Antibody mutations against a HicA family toxin

The target is a type II toxin-antitoxin system HicA family toxin from Marinobacteraceae, or possibly one domain of it: MKRISSNKDVNKLVHRLRREGWVYQSGKKHGKAELPGIGKVIIPKSPSDRKALLNLTRDIRHLEQQRCWNNA

The starting antibody Fv, with heavy (HC) and light (LC) chains each numbered sequentially, is: VH: EVQLVQSGAEVKKPGSSVKVSCKASGGLSWKYDISWVRQAPGQGLEWMGGIVVLSLQANYAQKFQGRVTITADESTSTAYMELSSLRSEDTAVYYCARSYLDHYGEMILSWGQGTLVTVSS VL: NFMLTQPHSVSESPGKTVTISCTRSSGSITSKGVYWYQQRPGSAPTTVIYRNDKRPSGVPDRFSGSIDSSSNSASLTISGLKTEDEADYYCQSLDDDLGIMVFGGGTKLTVL

All structures and binding outcomes here are computational estimates, and none has been measured.

What happens with lysine in place of HC Val52, glutamine in place of HC Asn59 and tryptophan in place of HC His103? Predicted affinity is about the same, so the starting design remains the current lead. The lysine rests against target Leu54 instead of Thr57, and the glutamine loses the hydrogen bond to target Arg50. The tryptophan keeps the bond to target Asp59 and spreads over Asn55, Arg58 and Asp59. Gains and losses may cancel.

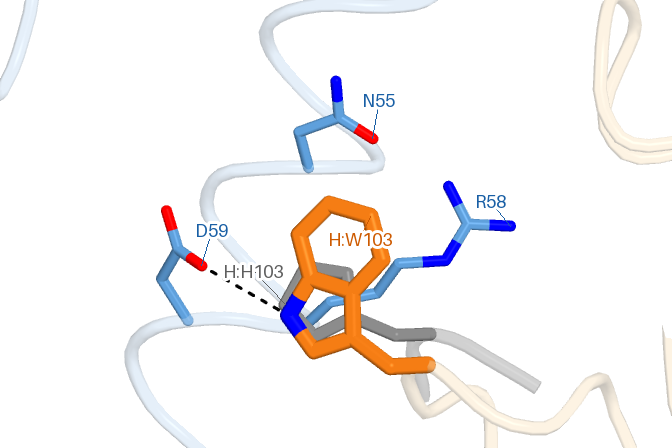
Tryptophan in place of HC His103 is shown with target Asn55, Arg58 and Asp59, the old side chain gray, the new one orange and the target residues blue. These views use one predicted model apiece and draw its polar contacts as dashes; the text follows the consensus of the predictions, so the two can differ.

How does tyrosine in place of HC Asp33 fare? The modelled interface deteriorates sharply. The aspartate forms a salt bridge with target Arg61, which a bulky, neutral ring cannot reproduce. That loss is the likely cause, although the mutant cannot be placed reliably on the target.

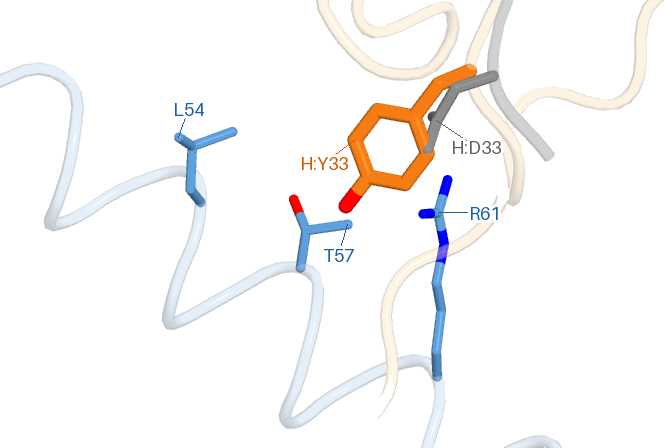
Tyrosine in place of HC Asp33 is laid onto the earlier pose, with target Leu54, Thr57 and Arg61.

What about alanine in place of HC Trp30 with glutamine in place of LC Asp96? This mutant is predicted to bind far worse, and its position is uncertain. In the current lead, the tryptophan lies against target Arg16, Glu20 and Glu64, while the aspartate pairs with target Lys51 and Arg58. Ring and charge disappear together, so neither can be blamed alone.

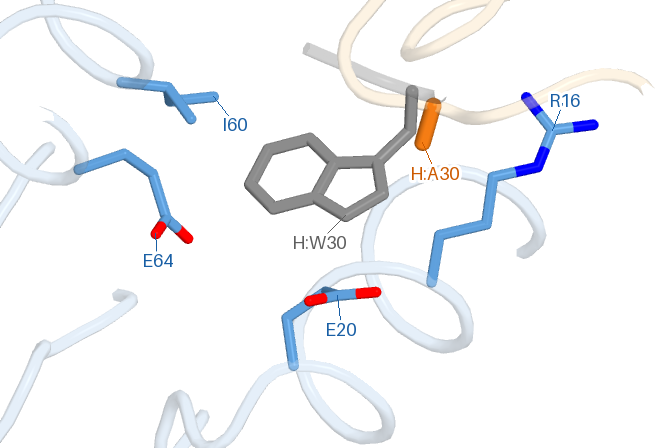
Alanine in place of HC Trp30 appears with target Arg16, Glu20, Ile60 and Glu64.

What follows from histidine in place of HC Tyr32 and glycine in place of HC Leu101? Predicted affinity decreases. The histidine gains a backbone hydrogen bond to target Arg61, which the tyrosine only grazes. The glycine keeps its own backbone bond to that arginine but has no side chain to cover target Leu54 and Arg58. Lost packing is a plausible cost, though the mutations are not separated.

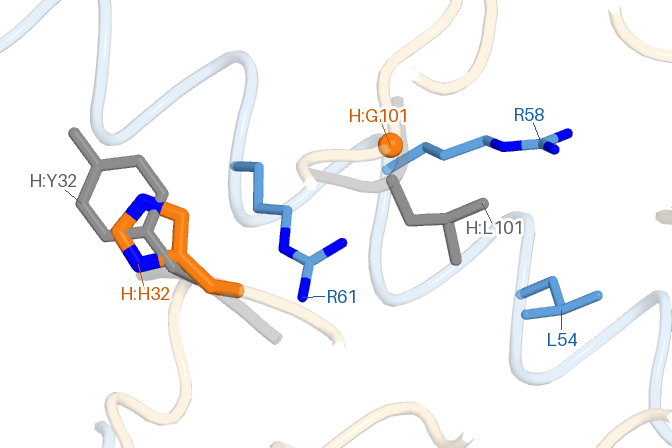
Glycine in place of HC Leu101 and histidine in place of HC Tyr32 appear with target Leu54, Arg58 and Arg61.

How do glutamate in place of HC Leu101 and tyrosine in place of LC Asp97 compare with the current lead? They underperform badly in silico, leaving no trustworthy model of the complex. One puts a charge where leucine meets the nonpolar target Leu54, and the other removes a salt bridge to target Lys51. Either could contribute.

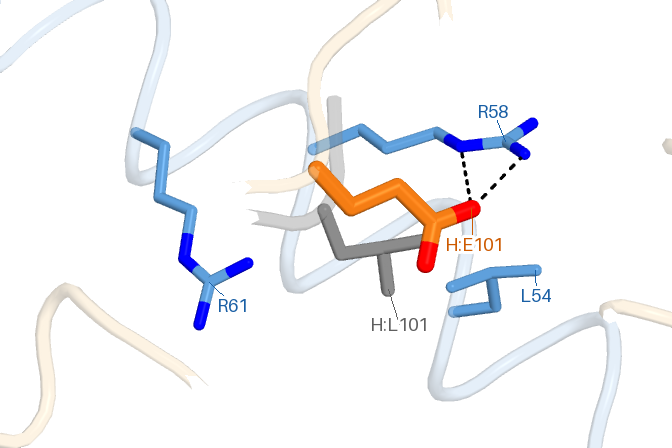
Glutamate in place of HC Leu101 is shown with target Leu54, Arg58 and Arg61.

What if aspartates stand in place of HC Ser55 and HC Asn59, with proline in place of HC Asp102? The combination is expected to hurt greatly, and its contacts cannot be read with confidence. The original residues respectively touch target Leu13, hydrogen-bond to target Arg50 and make a backbone bond to target Arg58. A charge beside that leucine may be costly, and proline may distort the third HC loop.

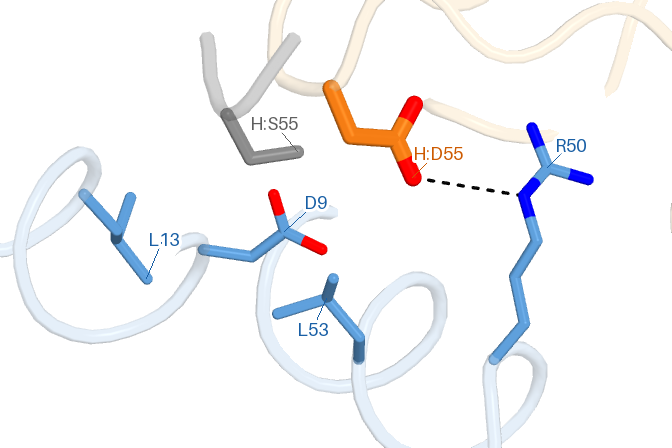
Aspartate in place of HC Ser55 appears with target Asp9, Leu13, Arg50 and Leu53.

What does lysine in place of HC Trp30 do alone? The mutant is predicted to bind worse, with no dependable placement. It gives up the ring that lies along target Arg16 and hydrogen-bonds to Glu20. Lysine could in principle pair with that glutamate, but repulsion from the arginine may outweigh the attraction.

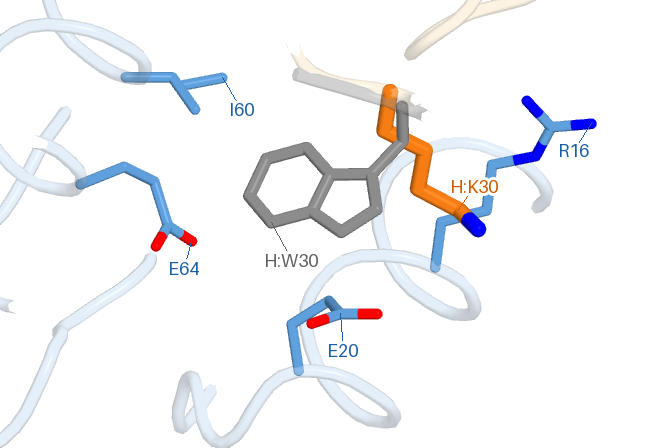
Lysine in place of HC Trp30 is drawn with target Arg16, Glu20, Ile60 and Glu64.

How does valine in place of HC Ser55 fare? The modelled interface improves, and this mutant becomes the current lead. The serine touches target Leu13, whereas the valine settles against target Leu53. A small nonpolar side chain probably suits these helical leucines better than a hydroxyl does. Other contacts shift too: HC His103 gains target His62 and a bond to the backbone of Arg58, while HC Gln57 trades its bond to the backbone of target Arg50 for packing.

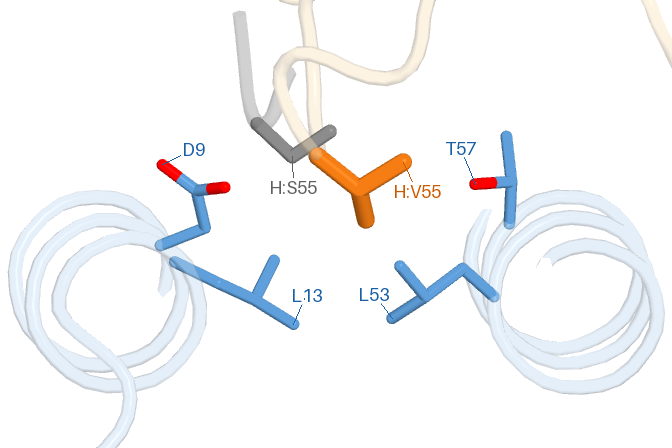
Valine in place of HC Ser55 is shown with target Asp9, Leu13, Leu53 and Thr57.

What comes of serine in place of HC Trp30, with leucines in place of HC Val53 and HC Gln57? Predicted affinity increases, and all three mutations are carried forward. Where the glutamine meets only target Arg50, HC Leu57 also reaches target Leu53 and Leu54. This wider hydrophobic contact may explain the gain, though it is not tested alone. HC Leu53 keeps a backbone bond to target Arg16. The serine loses target Glu20 but still touches Arg16, so the large ring is dispensable in this setting.

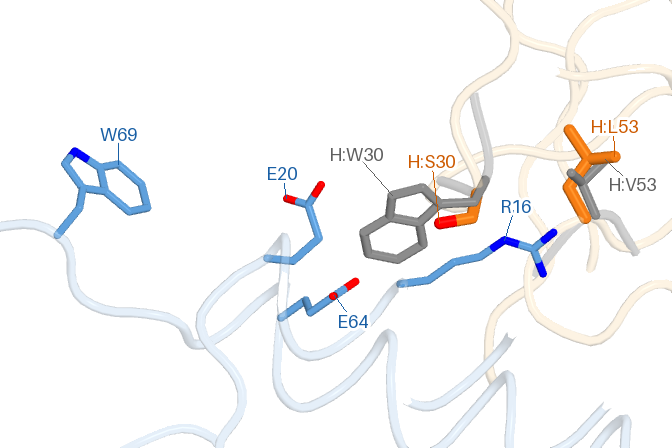
Serine in place of HC Trp30 and leucine in place of HC Val53 appear with target Arg16, Glu20, Glu64 and Trp69.

What about arginine in place of HC Leu54 and proline in place of HC Tyr100? Predicted affinity decreases steeply, and the arrangement of the complex becomes unclear. The leucine nestles among target Leu13, Thr57 and Ile60, a largely nonpolar patch unlikely to welcome a charge. Proline, meanwhile, removes the ring that leans on target Arg61 and the hydrogen bond to Gln65.

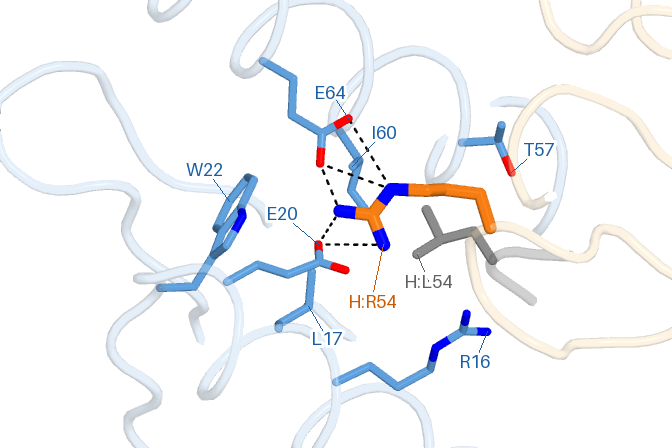
Arginine in place of HC Leu54 is drawn with target residues including Arg16, Leu17, Thr57 and Ile60.

What happens with arginine in place of HC Leu53 and aspartate in place of HC Leu56? The pair outperforms the current lead in silico and takes its place. HC Leu56 simply rests against target Arg16, whereas the aspartate forms salt bridges with target Lys12 and Arg16, one helical turn apart. HC Arg53 keeps the backbone bond to target Arg16 but brings a like charge close to it. The new bridges plausibly outweigh that repulsion, although neither mutation is isolated.

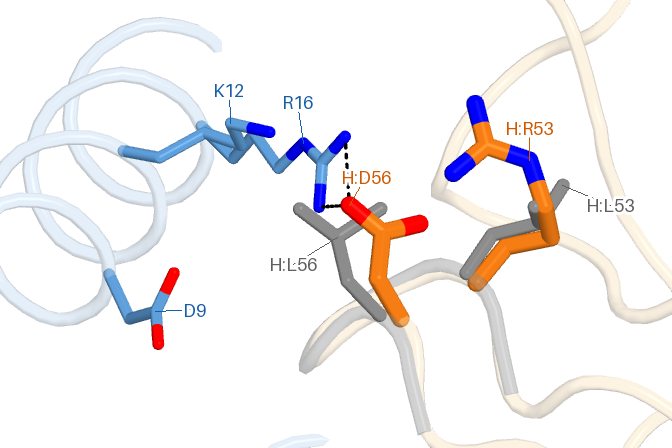
Aspartate in place of HC Leu56 and arginine in place of HC Leu53 appear with target Asp9, Lys12 and Arg16.

How does a mutant fare with arginine in place of HC Ser30, asparagine in place of HC Leu101 and alanine in place of LC Gly99? It is predicted to bind much worse. The arginine sits near the positive target Arg16 and Arg19, and salt bridges vanish between HC Asp56 and target Lys12 and between HC Glu74 and target Arg16. The asparagine exchanges packing against target Arg58 for a hydrogen bond, while the alanine, like the glycine, only brushes target Leu54. Repulsion and lost packing are both reasonable suspects.

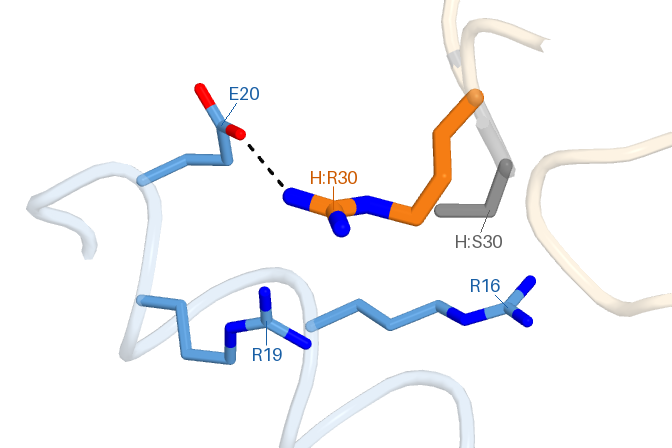
Arginine in place of HC Ser30 is shown with target Arg16, Arg19 and Glu20.

What if threonines stand in place of HC Val52 and HC Leu57, with asparagine in place of LC Asp96? The modelled interface deteriorates. HC Thr52 keeps target Thr57 and adds Leu54, but HC Thr57 loses both target Leu53 and Leu54, retaining only Arg50. The LC salt bridge to target Arg58 becomes a hydrogen bond. Reduced hydrophobic cover and weaker charge pairing may share the cost.

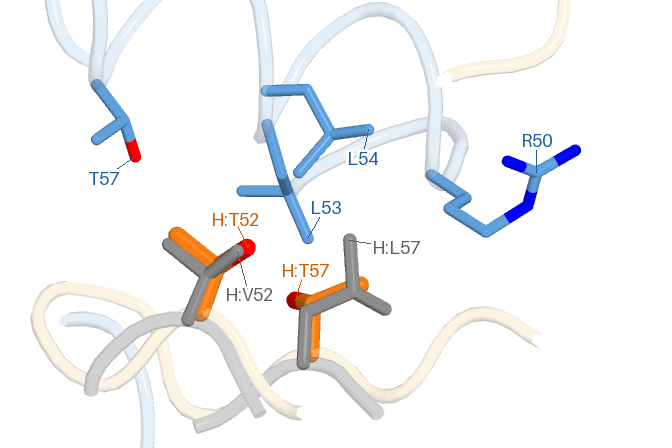
Threonines in place of HC Leu57 and HC Val52 appear with target Arg50, Leu53, Leu54 and Thr57.

What does tyrosine in place of HC Asp102 do? It is expected to hurt severely. In the current lead the aspartate hydrogen-bonds to target Gln65, whereas the tyrosine lies against target Glu64 and Cys68. HC Lys31 and HC Tyr100 both lose their hold on target Arg61, and HC Val55 leaves target Leu53, suggesting that accommodating the ring disturbs the wider fit.

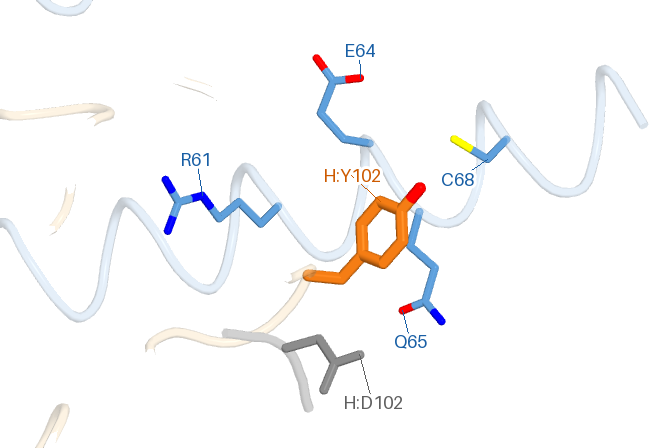
Tyrosine in place of HC Asp102 is shown with target Arg61, Glu64, Gln65 and Cys68, the old binder laid onto the new pose.

What follows from isoleucines in place of HC Asp56 and HC Leu57, plus aspartate in place of HC Asn59? This mutant underperforms by a wide margin in silico. HC Ile57 keeps the leucine's partners, and HC Asp59 turns a hydrogen bond with target Arg50 into a salt bridge. HC Ile56, however, gives up the bridges to target Lys12 and Arg16 and meets Lys2 and Arg3 instead. Contacts near the target's amino terminus seem a poor substitute for those on the helix.

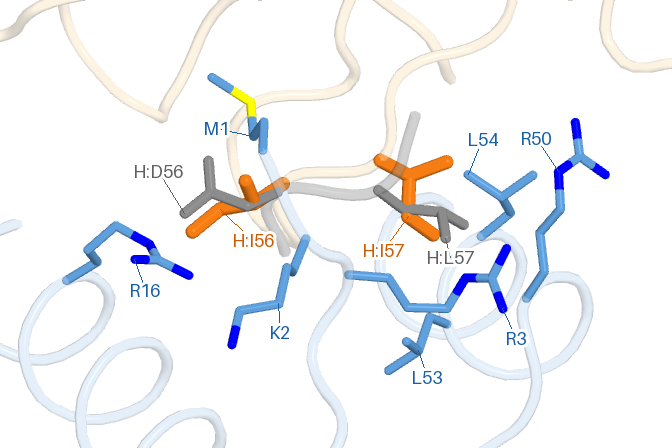
Isoleucines in place of HC Leu57 and HC Asp56 appear with target residues including Lys2, Arg3, Arg16, Arg50 and Leu53.

How do isoleucine in place of HC Asp33, glycine in place of HC Arg53 and lysine in place of HC Leu54 fare together? Predicted affinity decreases greatly, and no reliable binding geometry emerges. The salt bridge to target Arg61 is removed, a charge replaces the leucine beside target Leu13 and Ile60, and glycine may loosen the backbone that bonds to target Arg16. Their separate shares are unknown.

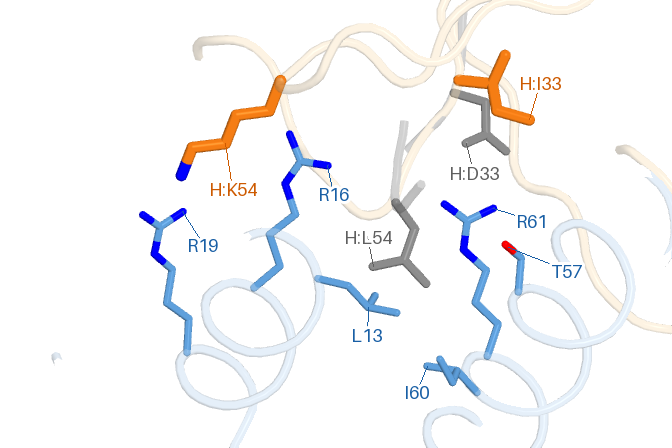
Lysine in place of HC Leu54 and isoleucine in place of HC Asp33 are laid onto the earlier pose, with target residues including Leu13, Ile60 and Arg61.

What about arginine in place of HC Lys31? Predicted binding is essentially unchanged, and the current lead keeps its lysine. Both residues make a backbone bond to target Arg61. The arginine turns simple contact with target Glu20 into a salt bridge, but also approaches target Arg67, which may offset the benefit.

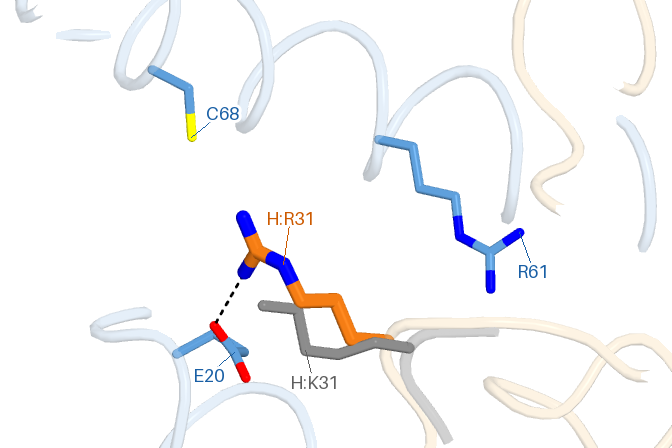
Arginine in place of HC Lys31 is drawn with target Glu20, Arg61 and Cys68.

What happens when arginine in place of HC Lys31 comes with leucine in place of HC Val55? The mutant is predicted to bind worse. The arginine makes the same contacts as when it is tried alone to little effect, which points to the leucine. Like the valine, it touches target Leu13 and Leu53, so the contacts do not explain the decline. The longer side chain may simply fit less comfortably.

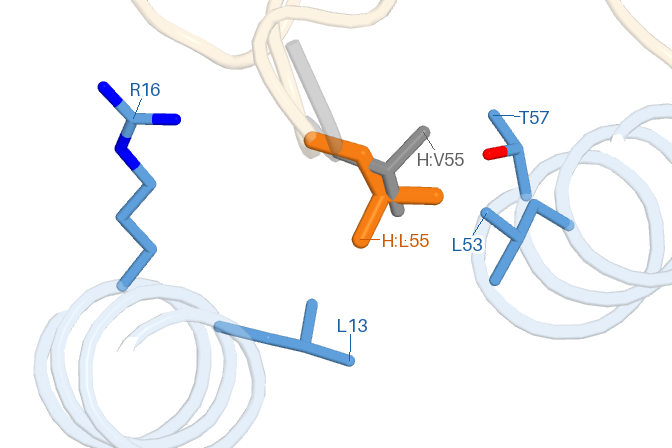
Leucine in place of HC Val55 is shown with target Leu13, Arg16, Leu53 and Thr57.

The best design overall carries HC Ser30, Arg53, Val55, Asp56 and Leu57, and is predicted to bind far better than the start, with a confidently modelled interface: VH: EVQLVQSGAEVKKPGSSVKVSCKASGGLSSKYDISWVRQAPGQGLEWMGGIVRLVDLANYAQKFQGRVTITADESTSTAYMELSSLRSEDTAVYYCARSYLDHYGEMILSWGQGTLVTVSS VL: NFMLTQPHSVSESPGKTVTISCTRSSGSITSKGVYWYQQRPGSAPTTVIYRNDKRPSGVPDRFSGSIDSSSNSASLTISGLKTEDEADYYCQSLDDDLGIMVFGGGTKLTVL

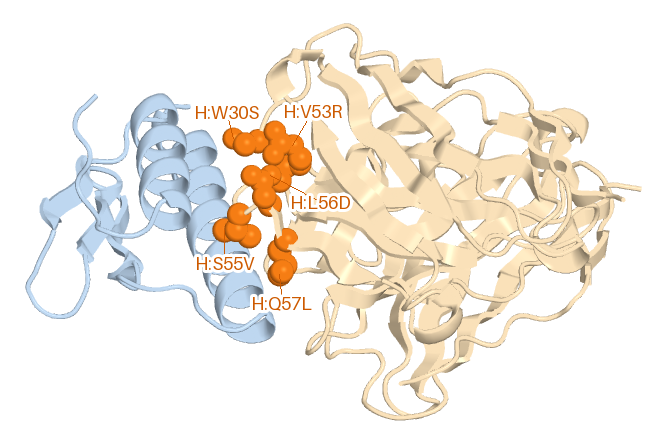
The whole final complex is shown with the target pale blue, the binder pale orange and the side chains that differ from the start as orange spheres.

Against this target, the predictions favor a hydrophobic center bordered by acidic residues. HC Leu54, Val55 and Leu57 cover target Leu13, Leu53, Leu54 and Ile60, with the clearest evidence for a compact valine at HC position 55. HC Tyr100 and Leu101 supply packing against target Arg61 and Arg58. Around them, HC Asp33 pairs with target Arg61, HC Asp56 with target Lys12 and Arg16, and LC Asp96 and Asp97 with target Arg58 and Lys51. A small serine suffices at HC position 30.

The predictions disfavor tyrosine in place of HC Asp33 or HC Asp102, and positive charge at HC position 30. With less certainty, because the mutations come in groups, they also disfavor charges at HC positions 54 and 55, prolines at HC positions 100 and 102, glycine or polar residues at HC position 101, and removal of the acids that face the target's lysines and arginines.